# Nanobody mutations against a Xanthomonadales DUF2845 domain-containing protein

Target, DUF2845 domain-containing protein: MIRILPILLLTSLAMTANAQDPAAADTFEREALKALKAAHAAKKSVVIHIGGQTVAGGIKAIGPDSIIISNREHATIIVRRERIDAIEAD

Starting nanobody (both chains numbered sequentially): QVQLVESGGGLVQPRGSLRLSCAASGFTSDIYRMSWYRQAPGKEREMVSTIYGFRGSTNYSDSVKGRFTISRDNAKNTVYLHMNSLKPEDTAVYYCNAETLSGDPWGQGTQVTVSS

In silico complex, binder last:
């Protein structure tokens, strides 16, 4: 049995989802969306984890199934929301 | 605000099939979870199926596993409940519900009646 650690409201806290735990899945879904919208409004960068890789940048848009990120290397990076493993936000 | 409109309910024979639709409008990017619930006369409202916006993962009550399928068409902001192998005990009002950052709206409900 894996204990779910309490989420501290700290900046830069990485969030992970466990697809086997419905309560953890609901927490990820809600908190991920909150973090992305807050970072977008504050014009702050995020780091998105996808399959062991990372994408960092500013959020240009948050859609119902995708987010659009921009950084110095690429003006447009389209990330499917369902593929996100974790989000680092300050 | 998010608004939900269900459709697709009706009268169906046992072992029949039916597809319910829940069309979402308004601030749909605020939705992180959509669910189907049902309520039979004299019973409490119960969760039937859930689909998550980020993971795309799905969850089903034990009573419907293997018979019902939830799916999402994000281009239409619509969630479907495909109901197969229907039984009289599936007779209920089916409600669509969304969990959003600003509220948890419900649809008006659509009646599903499986004749005995």
């Amino acid at each position: 049995m894996i204990r779910i650690l309490p989420i501290l409201l700290l900046t830069s806290l990485a969030m992970t989802a466990n697809a086997q735990d419905p309560a953890a899945a609901d927490t990820f879904e809600r908190e991920a969306l909150k973090a992305l919208k807050a970072a977008h409004a504050a014009k702050k960068s995020v780091v998105i984890h996808i399959g062991g890789q990372t994408v960092a940048g500013g959020i240009k848009a948050i859609g119902p199934d995708s987010i659009i990120i921009s950084n110095r290397e690429h003006a447009t990076i389209i990330v499917r929301r369902e593929r996100i493993d974790a989000i680092e936000a300050d | 605000q998010v608004q939900l409109v269900e459709s697709g309910g009706g009268l169906v024979q046992p072992r029949g099939s039916l597809r319910l639709s829940c069309a979402a409008s308004g601030f749909t990017s605020d939705i992180y979870r959509m669910s189907w619930y049902r309520q039979a006369p004299g019973k409490e409202r119960e969760m039937v199926s859930t689909i998550y916006g980020f993971r795309g993962s799905t969850n089903y009550s034990d009573s419907v596993k293997g018979r019902f399928t939830i799916s999402r068409d994000n281009a239409k902001n619509t969630v479907y409940l495909h109901m197969n192998s229907l039984k009289p005990e599936d007779t209920a009002v089916y409600y669509c519900n969304a969990e959003t950052l600003s509220g948890d709206p419900w649809g008006q409900g659509t009646q599903v009646t499986v004749s005995s």

None of these binders has been made or assayed; all structures and binding effects are computed.

## Y32R/F54L

Binder Y32 (CDR1) rests against target E29 and R30, while F54 (CDR2) contacts target F28, E29, A32, L33, L36 and R81. The mutant's predicted affinity falls below that of its parent, the starting design. No reliable pose emerges, so contacts cannot explain the loss.

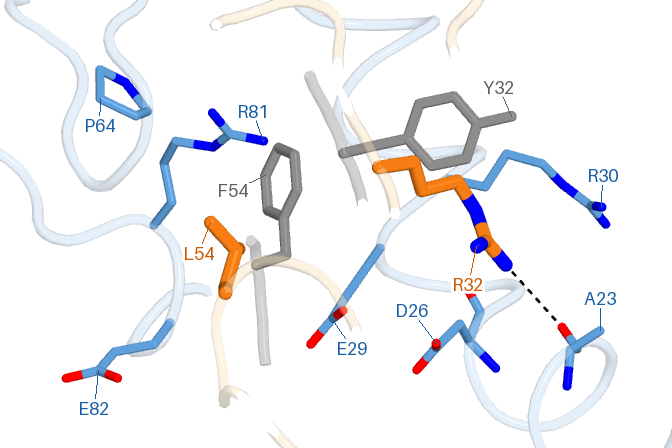
Y32R/F54L near target E29, R30 and R81, with old side chains gray, new ones orange and target residues blue. The close-ups each come from a single predicted structure, whose polar contacts are dashed; only those that persist from model to model count as bonds in the text.

## E99R/T100S

Neither CDR3 residue touches the target consistently. Calculations indicate that the mutations strongly favor complex formation, and this mutant becomes the parent. R99 forms a salt bridge with target D26, while S100 makes no lasting contact. Reversing a negative charge near D26 plausibly helps, although neither mutation is tested alone.

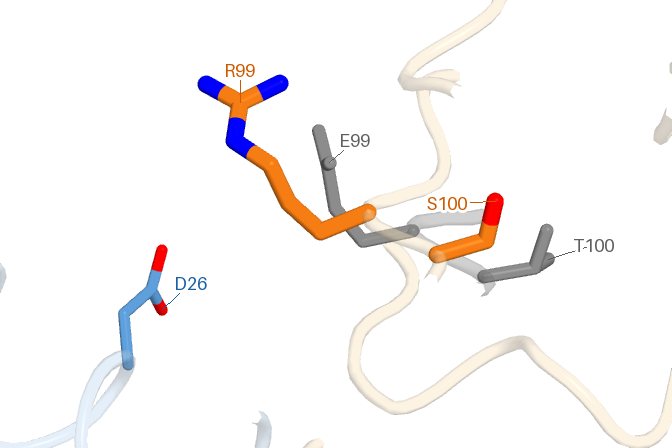
E99R/T100S with target D26.

## Y32M/Y52L

Binder Y32 contacts target E29 and R30, and Y52 (CDR2) contacts target A25 and E29. Predicted affinity goes down, and the parent stays. M32 keeps both partners, but L52 loses A25, the pose shifts, and binder S29 loses its hydrogen bond to target K37. The aromatic rings may help seat the binder.

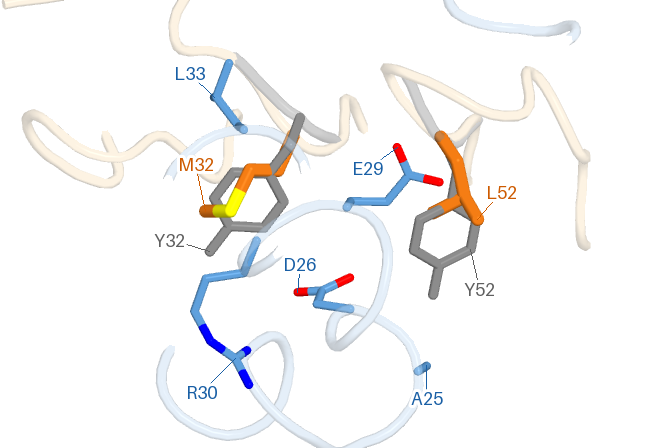
Y32M/Y52L near target A25, E29 and R30, with the old binder superimposed on the new pose.

## G53L/R55T

In CDR2, the G53 backbone hydrogen-bonds to target E29 and R81; R55 lies against target F28 and hydrogen-bonds to E29 and the I84 backbone. Modelled binding improves, and both mutations are kept. L53 only grazes the target, while T55 loses I84 but adds packing and another hydrogen bond to E29, which may account for the gain.

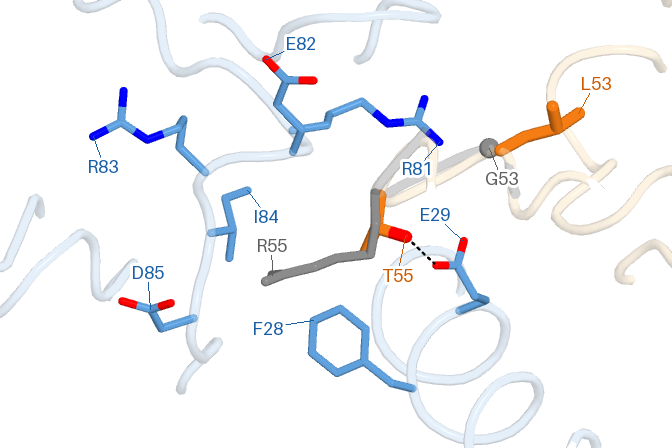
G53L/R55T near target F28, E29, R81 and I84.

## D30E/T55F

Binder D30 (CDR1) forms a salt bridge with target K37, and T55 engages target F28 and E29. Predicted engagement is reduced, so the parent is retained. E30 loses the bridge, and F55 reaches target A32 and I84 but gives up a hydrogen bond to E29. Binder F54 also loses target F28, suggesting that the adjacent rings compete for space.

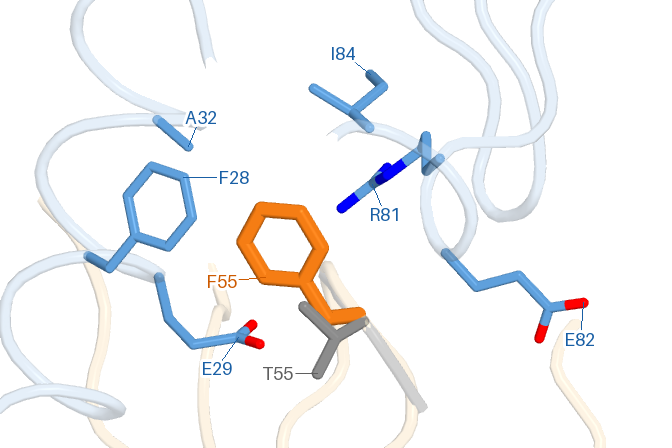
T55F near target F28, E29, A32 and I84.

## S29W/Y32W

In CDR1, S29 hydrogen-bonds to target K37, and Y32 lies against target D26, E29 and R30. The pair is predicted to impair binding and is dropped. W32 keeps the tyrosine's partners, whereas W29 trades K37 for target I62, G63 and P64. That packing may not repay the lost hydrogen bond.

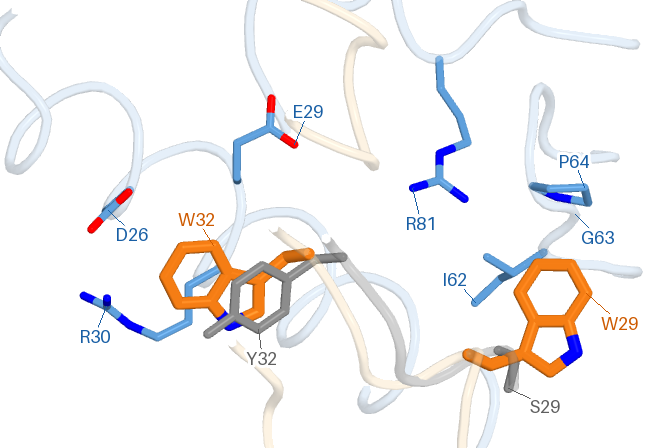
S29W/Y32W near target D26, E29, R30, I62 and P64.

## I31M/T55F

Binder I31 (CDR1) grazes target L33, and T55 engages target F28 and E29. Expected affinity sinks below that of the parent, which stays. M31 remains peripheral, while F55 again forfeits a hydrogen bond and neighboring F54 loses packing against target F28 and E29. The recurrence suggests that phenylalanine crowds this site.

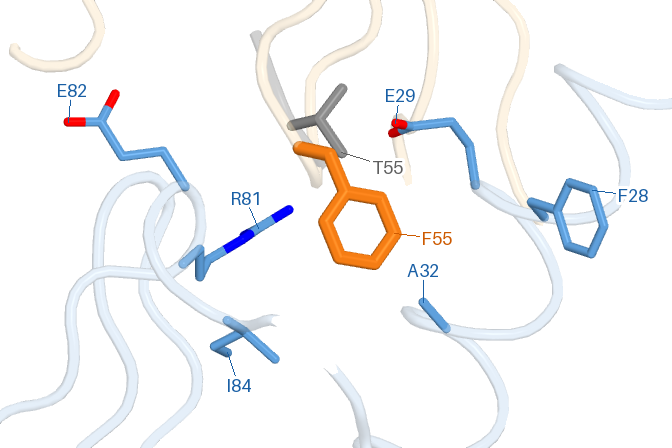
T55F beside target F28, E29, A32 and I84.

## F54A/R99Y

Binder F54 spans target F28, E29, A32, L33, L36, R81 and I84; R99 only brushes target D26 in this parent. Calculations strongly disfavor the mutant complex, and neither mutation is kept. A54 retains only R81, and Y99 finds no stable partner. Emptying the largely hydrophobic site is the likely main cost.

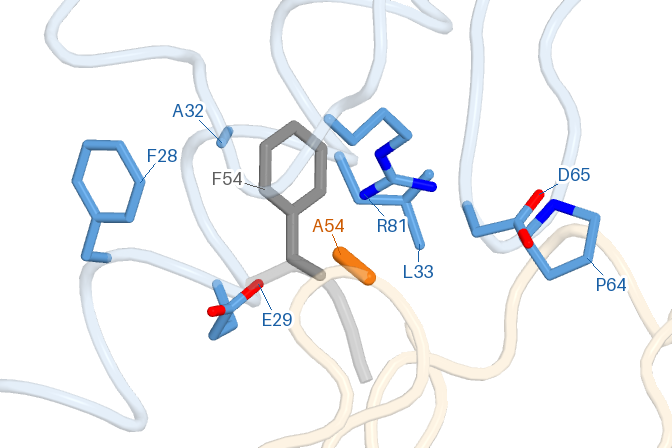
F54A near target F28, A32, L33 and R81.

## L53M/T55R

Binder L53 lightly touches target E29, P64 and R81, while T55 engages target F28 and E29. Predicted affinity goes up, making this mutant the parent. The M53 backbone hydrogen-bonds to E29 and R81, and R55 contacts target E82 and regains the I84 backbone. Flexible methionine may let the loop settle while arginine supplies reach.

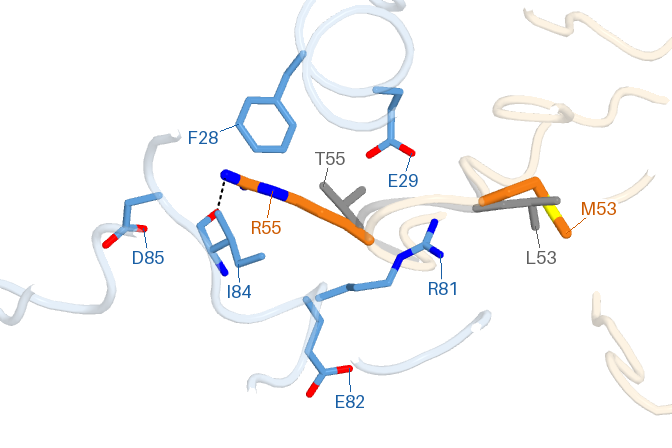
L53M/T55R near target E29, R81, E82 and I84.

## Y52F/F54I

Binder Y52 contacts target A25 and E29, and F54 fills the hydrophobic site. Computed binding worsens, leaving the parent unchanged. F52 keeps both partners, but I54 loses target F28, A32, L36 and I84. A smaller, branched side chain apparently cannot cover the same surface.

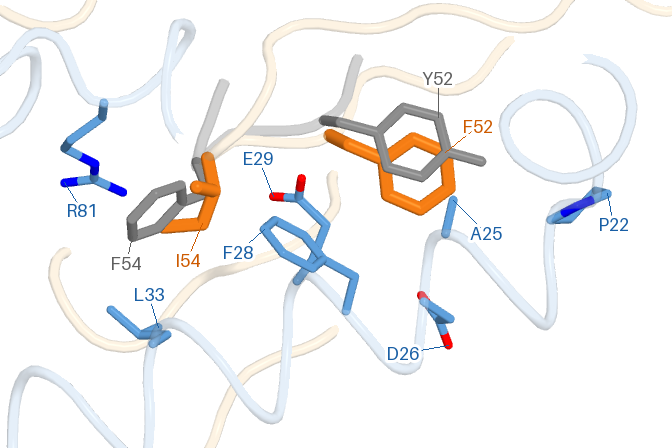
Y52F/F54I near target A25, F28, E29 and L33.

## Y32F/F54H

Binder Y32 lies against target D26, E29 and R30, and F54 occupies the hydrophobic site. Predicted engagement is greatly reduced, and the parent stays. F32 preserves its contacts, while H54 leaves the nonpolar residues and hydrogen-bonds to target R81 and the P64 backbone. These bonds seem a poor substitute for hydrophobic burial.

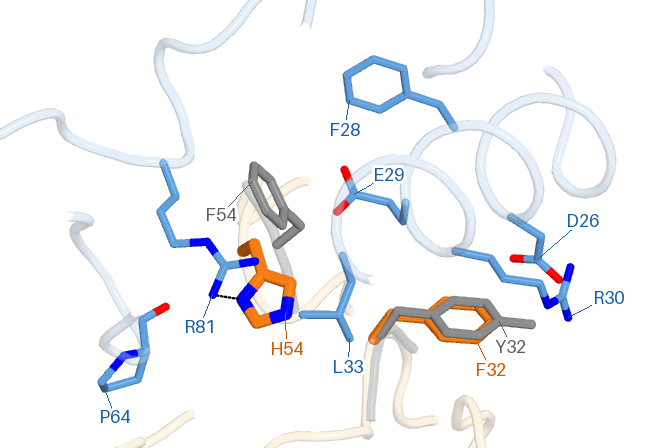
Y32F/F54H near target D26, R30, P64 and R81.

## F54N/R99Y

Binder F54 fills its site, and R99 forms a salt bridge with target D26 in this parent. The mutations are predicted to impair binding severely and are discarded. N54 contacts only target E29 and R81, Y99 loses the bridge, and binder M53 loses its backbone hydrogen bonds. Either mutation could contribute.

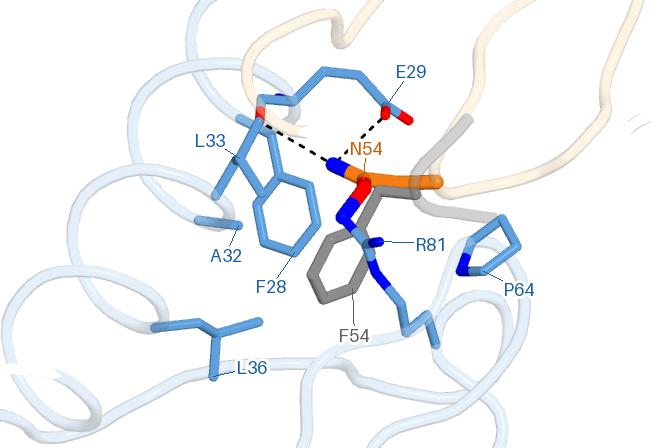
F54N near target F28, E29, L36 and R81.

## F54R/L101I

Binder F54 covers the hydrophobic site, and L101 (CDR3) contacts target L33 and K34. Modelled affinity drops below that of the parent, which is retained. R54 forms a salt bridge with target E29, and I101 adds target R30 and K37. These gains apparently fail to offset position 54's loss of target A32, L33 and L36.

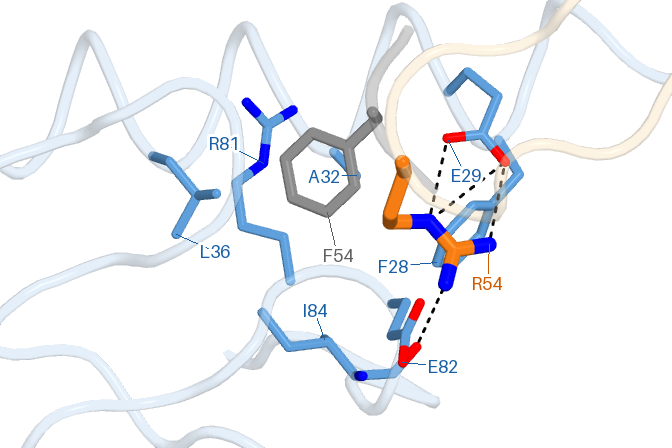
F54R near target F28, E29, R81 and I84.

## I31T/M53V

Binder I31 grazes target L33, and the M53 backbone hydrogen-bonds to target E29 and R81. Calculations indicate much less favorable complex formation, so the parent stays. T31 remains marginal, but V53 loses both bonds, binder F54 loses L33, and framework R72 loses its salt bridge to target D65. Valine's branching near the backbone may distort CDR2.

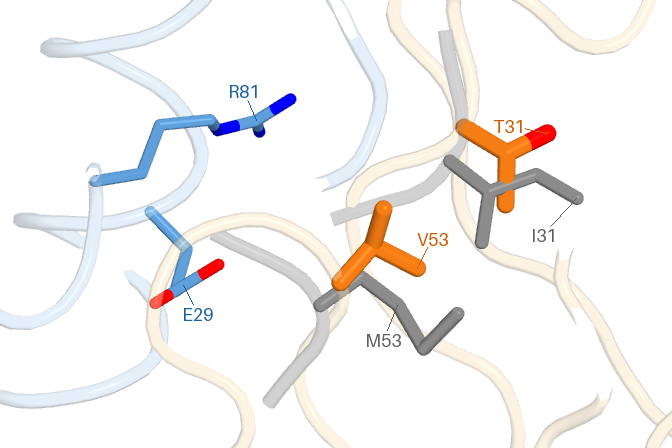
I31T/M53V with target E29 and R81.

## Y32W/R55K

Binder Y32 contacts target D26, E29 and R30; R55 rests on target F28 and E82 and hydrogen-bonds to E29 and I84. Predicted binding improves, and both mutations are kept. These contacts persist, K55 adds a hydrogen bond to the E82 backbone, and binder Y52 gains one to D26. The new bonds may explain the gain. Y32W also appears in the weaker-predicted S29W/Y32W mutant, so its own contribution is unresolved.

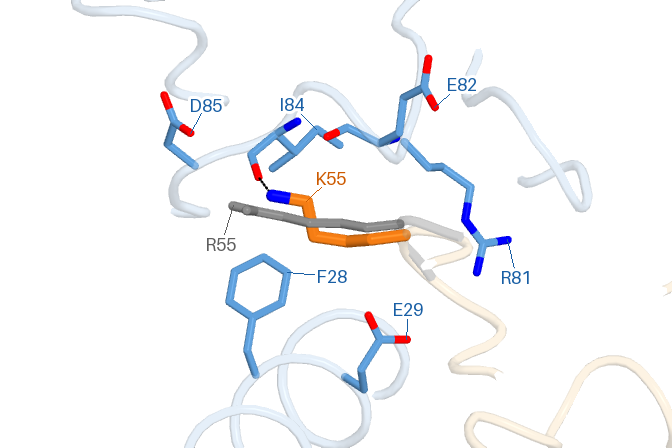
R55K near target F28, E29, E82 and I84.

## Y52I/F54I

Binder Y52 contacts target A25, D26 and E29, hydrogen-bonding to D26, while F54 fills the hydrophobic site. Computed binding worsens sharply, and the parent stands. I52 loses the hydrogen bond, and I54 touches only target E29, R81 and E82. The pose shifts and binder residues 53–55 lose their backbone bonds to E29, suggesting that the rings hold CDR2 in place.

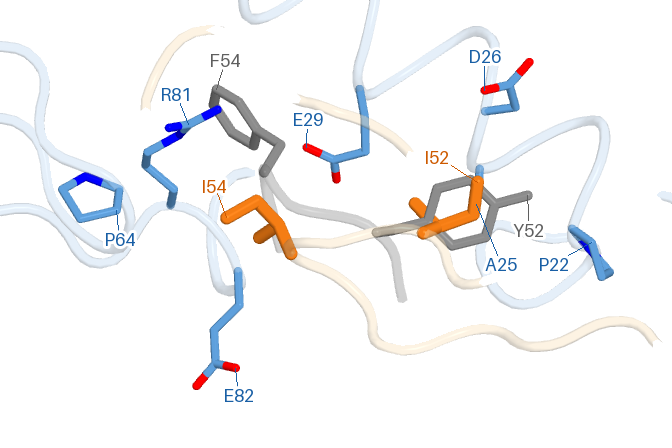
Y52I/F54I near target D26, E29, R81 and E82.

## Final design and target preferences

The best design carries Y32W/G53M/R55K/E99R/T100S and is predicted to bind far better than the starting nanobody.

Final sequence: QVQLVESGGGLVQPRGSLRLSCAASGFTSDIWRMSWYRQAPGKEREMVSTIYMFKGSTNYSDSVKGRFTISRDNAKNTVYLHMNSLKPEDTAVYYCNARSLSGDPWGQGTQVTVSS

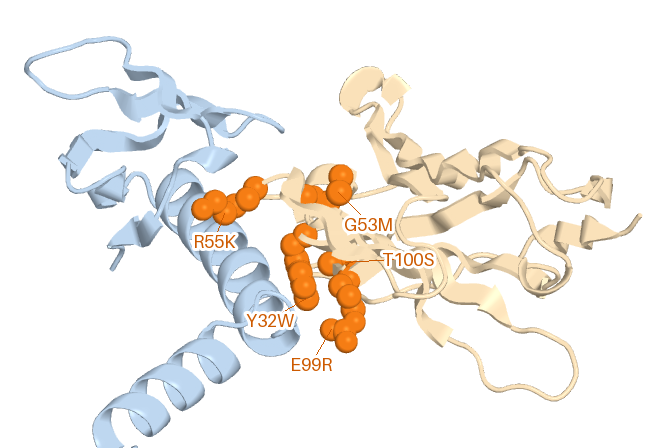
The final complex, with the target pale blue, the binder pale orange and side chains that differ from the start as orange spheres.

The predictions favor an interface centered on CDR2, with phenylalanine at 54 covering target F28, A32, L33, L36 and I84. Every mutant replacing it fares worse, although each carries a second mutation. Beside it, they favor tyrosine at 52, methionine at 53, and a long, positive side chain at 55 that reaches the target backbone at E82 or I84. The loop's own backbone should stay hydrogen-bonded to target E29 and R81.

Around this core, the favored designs keep a large aromatic at 32, S29 and D30 against target K37, and L101 against target L33 and K34. Framework R72 and N74 engage target D65. Positive charge appears to suit target D26: binder R33 supplies the final salt bridge, while R99 forms one only in some models.

The predictions argue against smaller or polar residues at 54, aliphatic ones at 52, valine at 53, phenylalanine at 55, and mutations that sacrifice the polar contacts with target K37.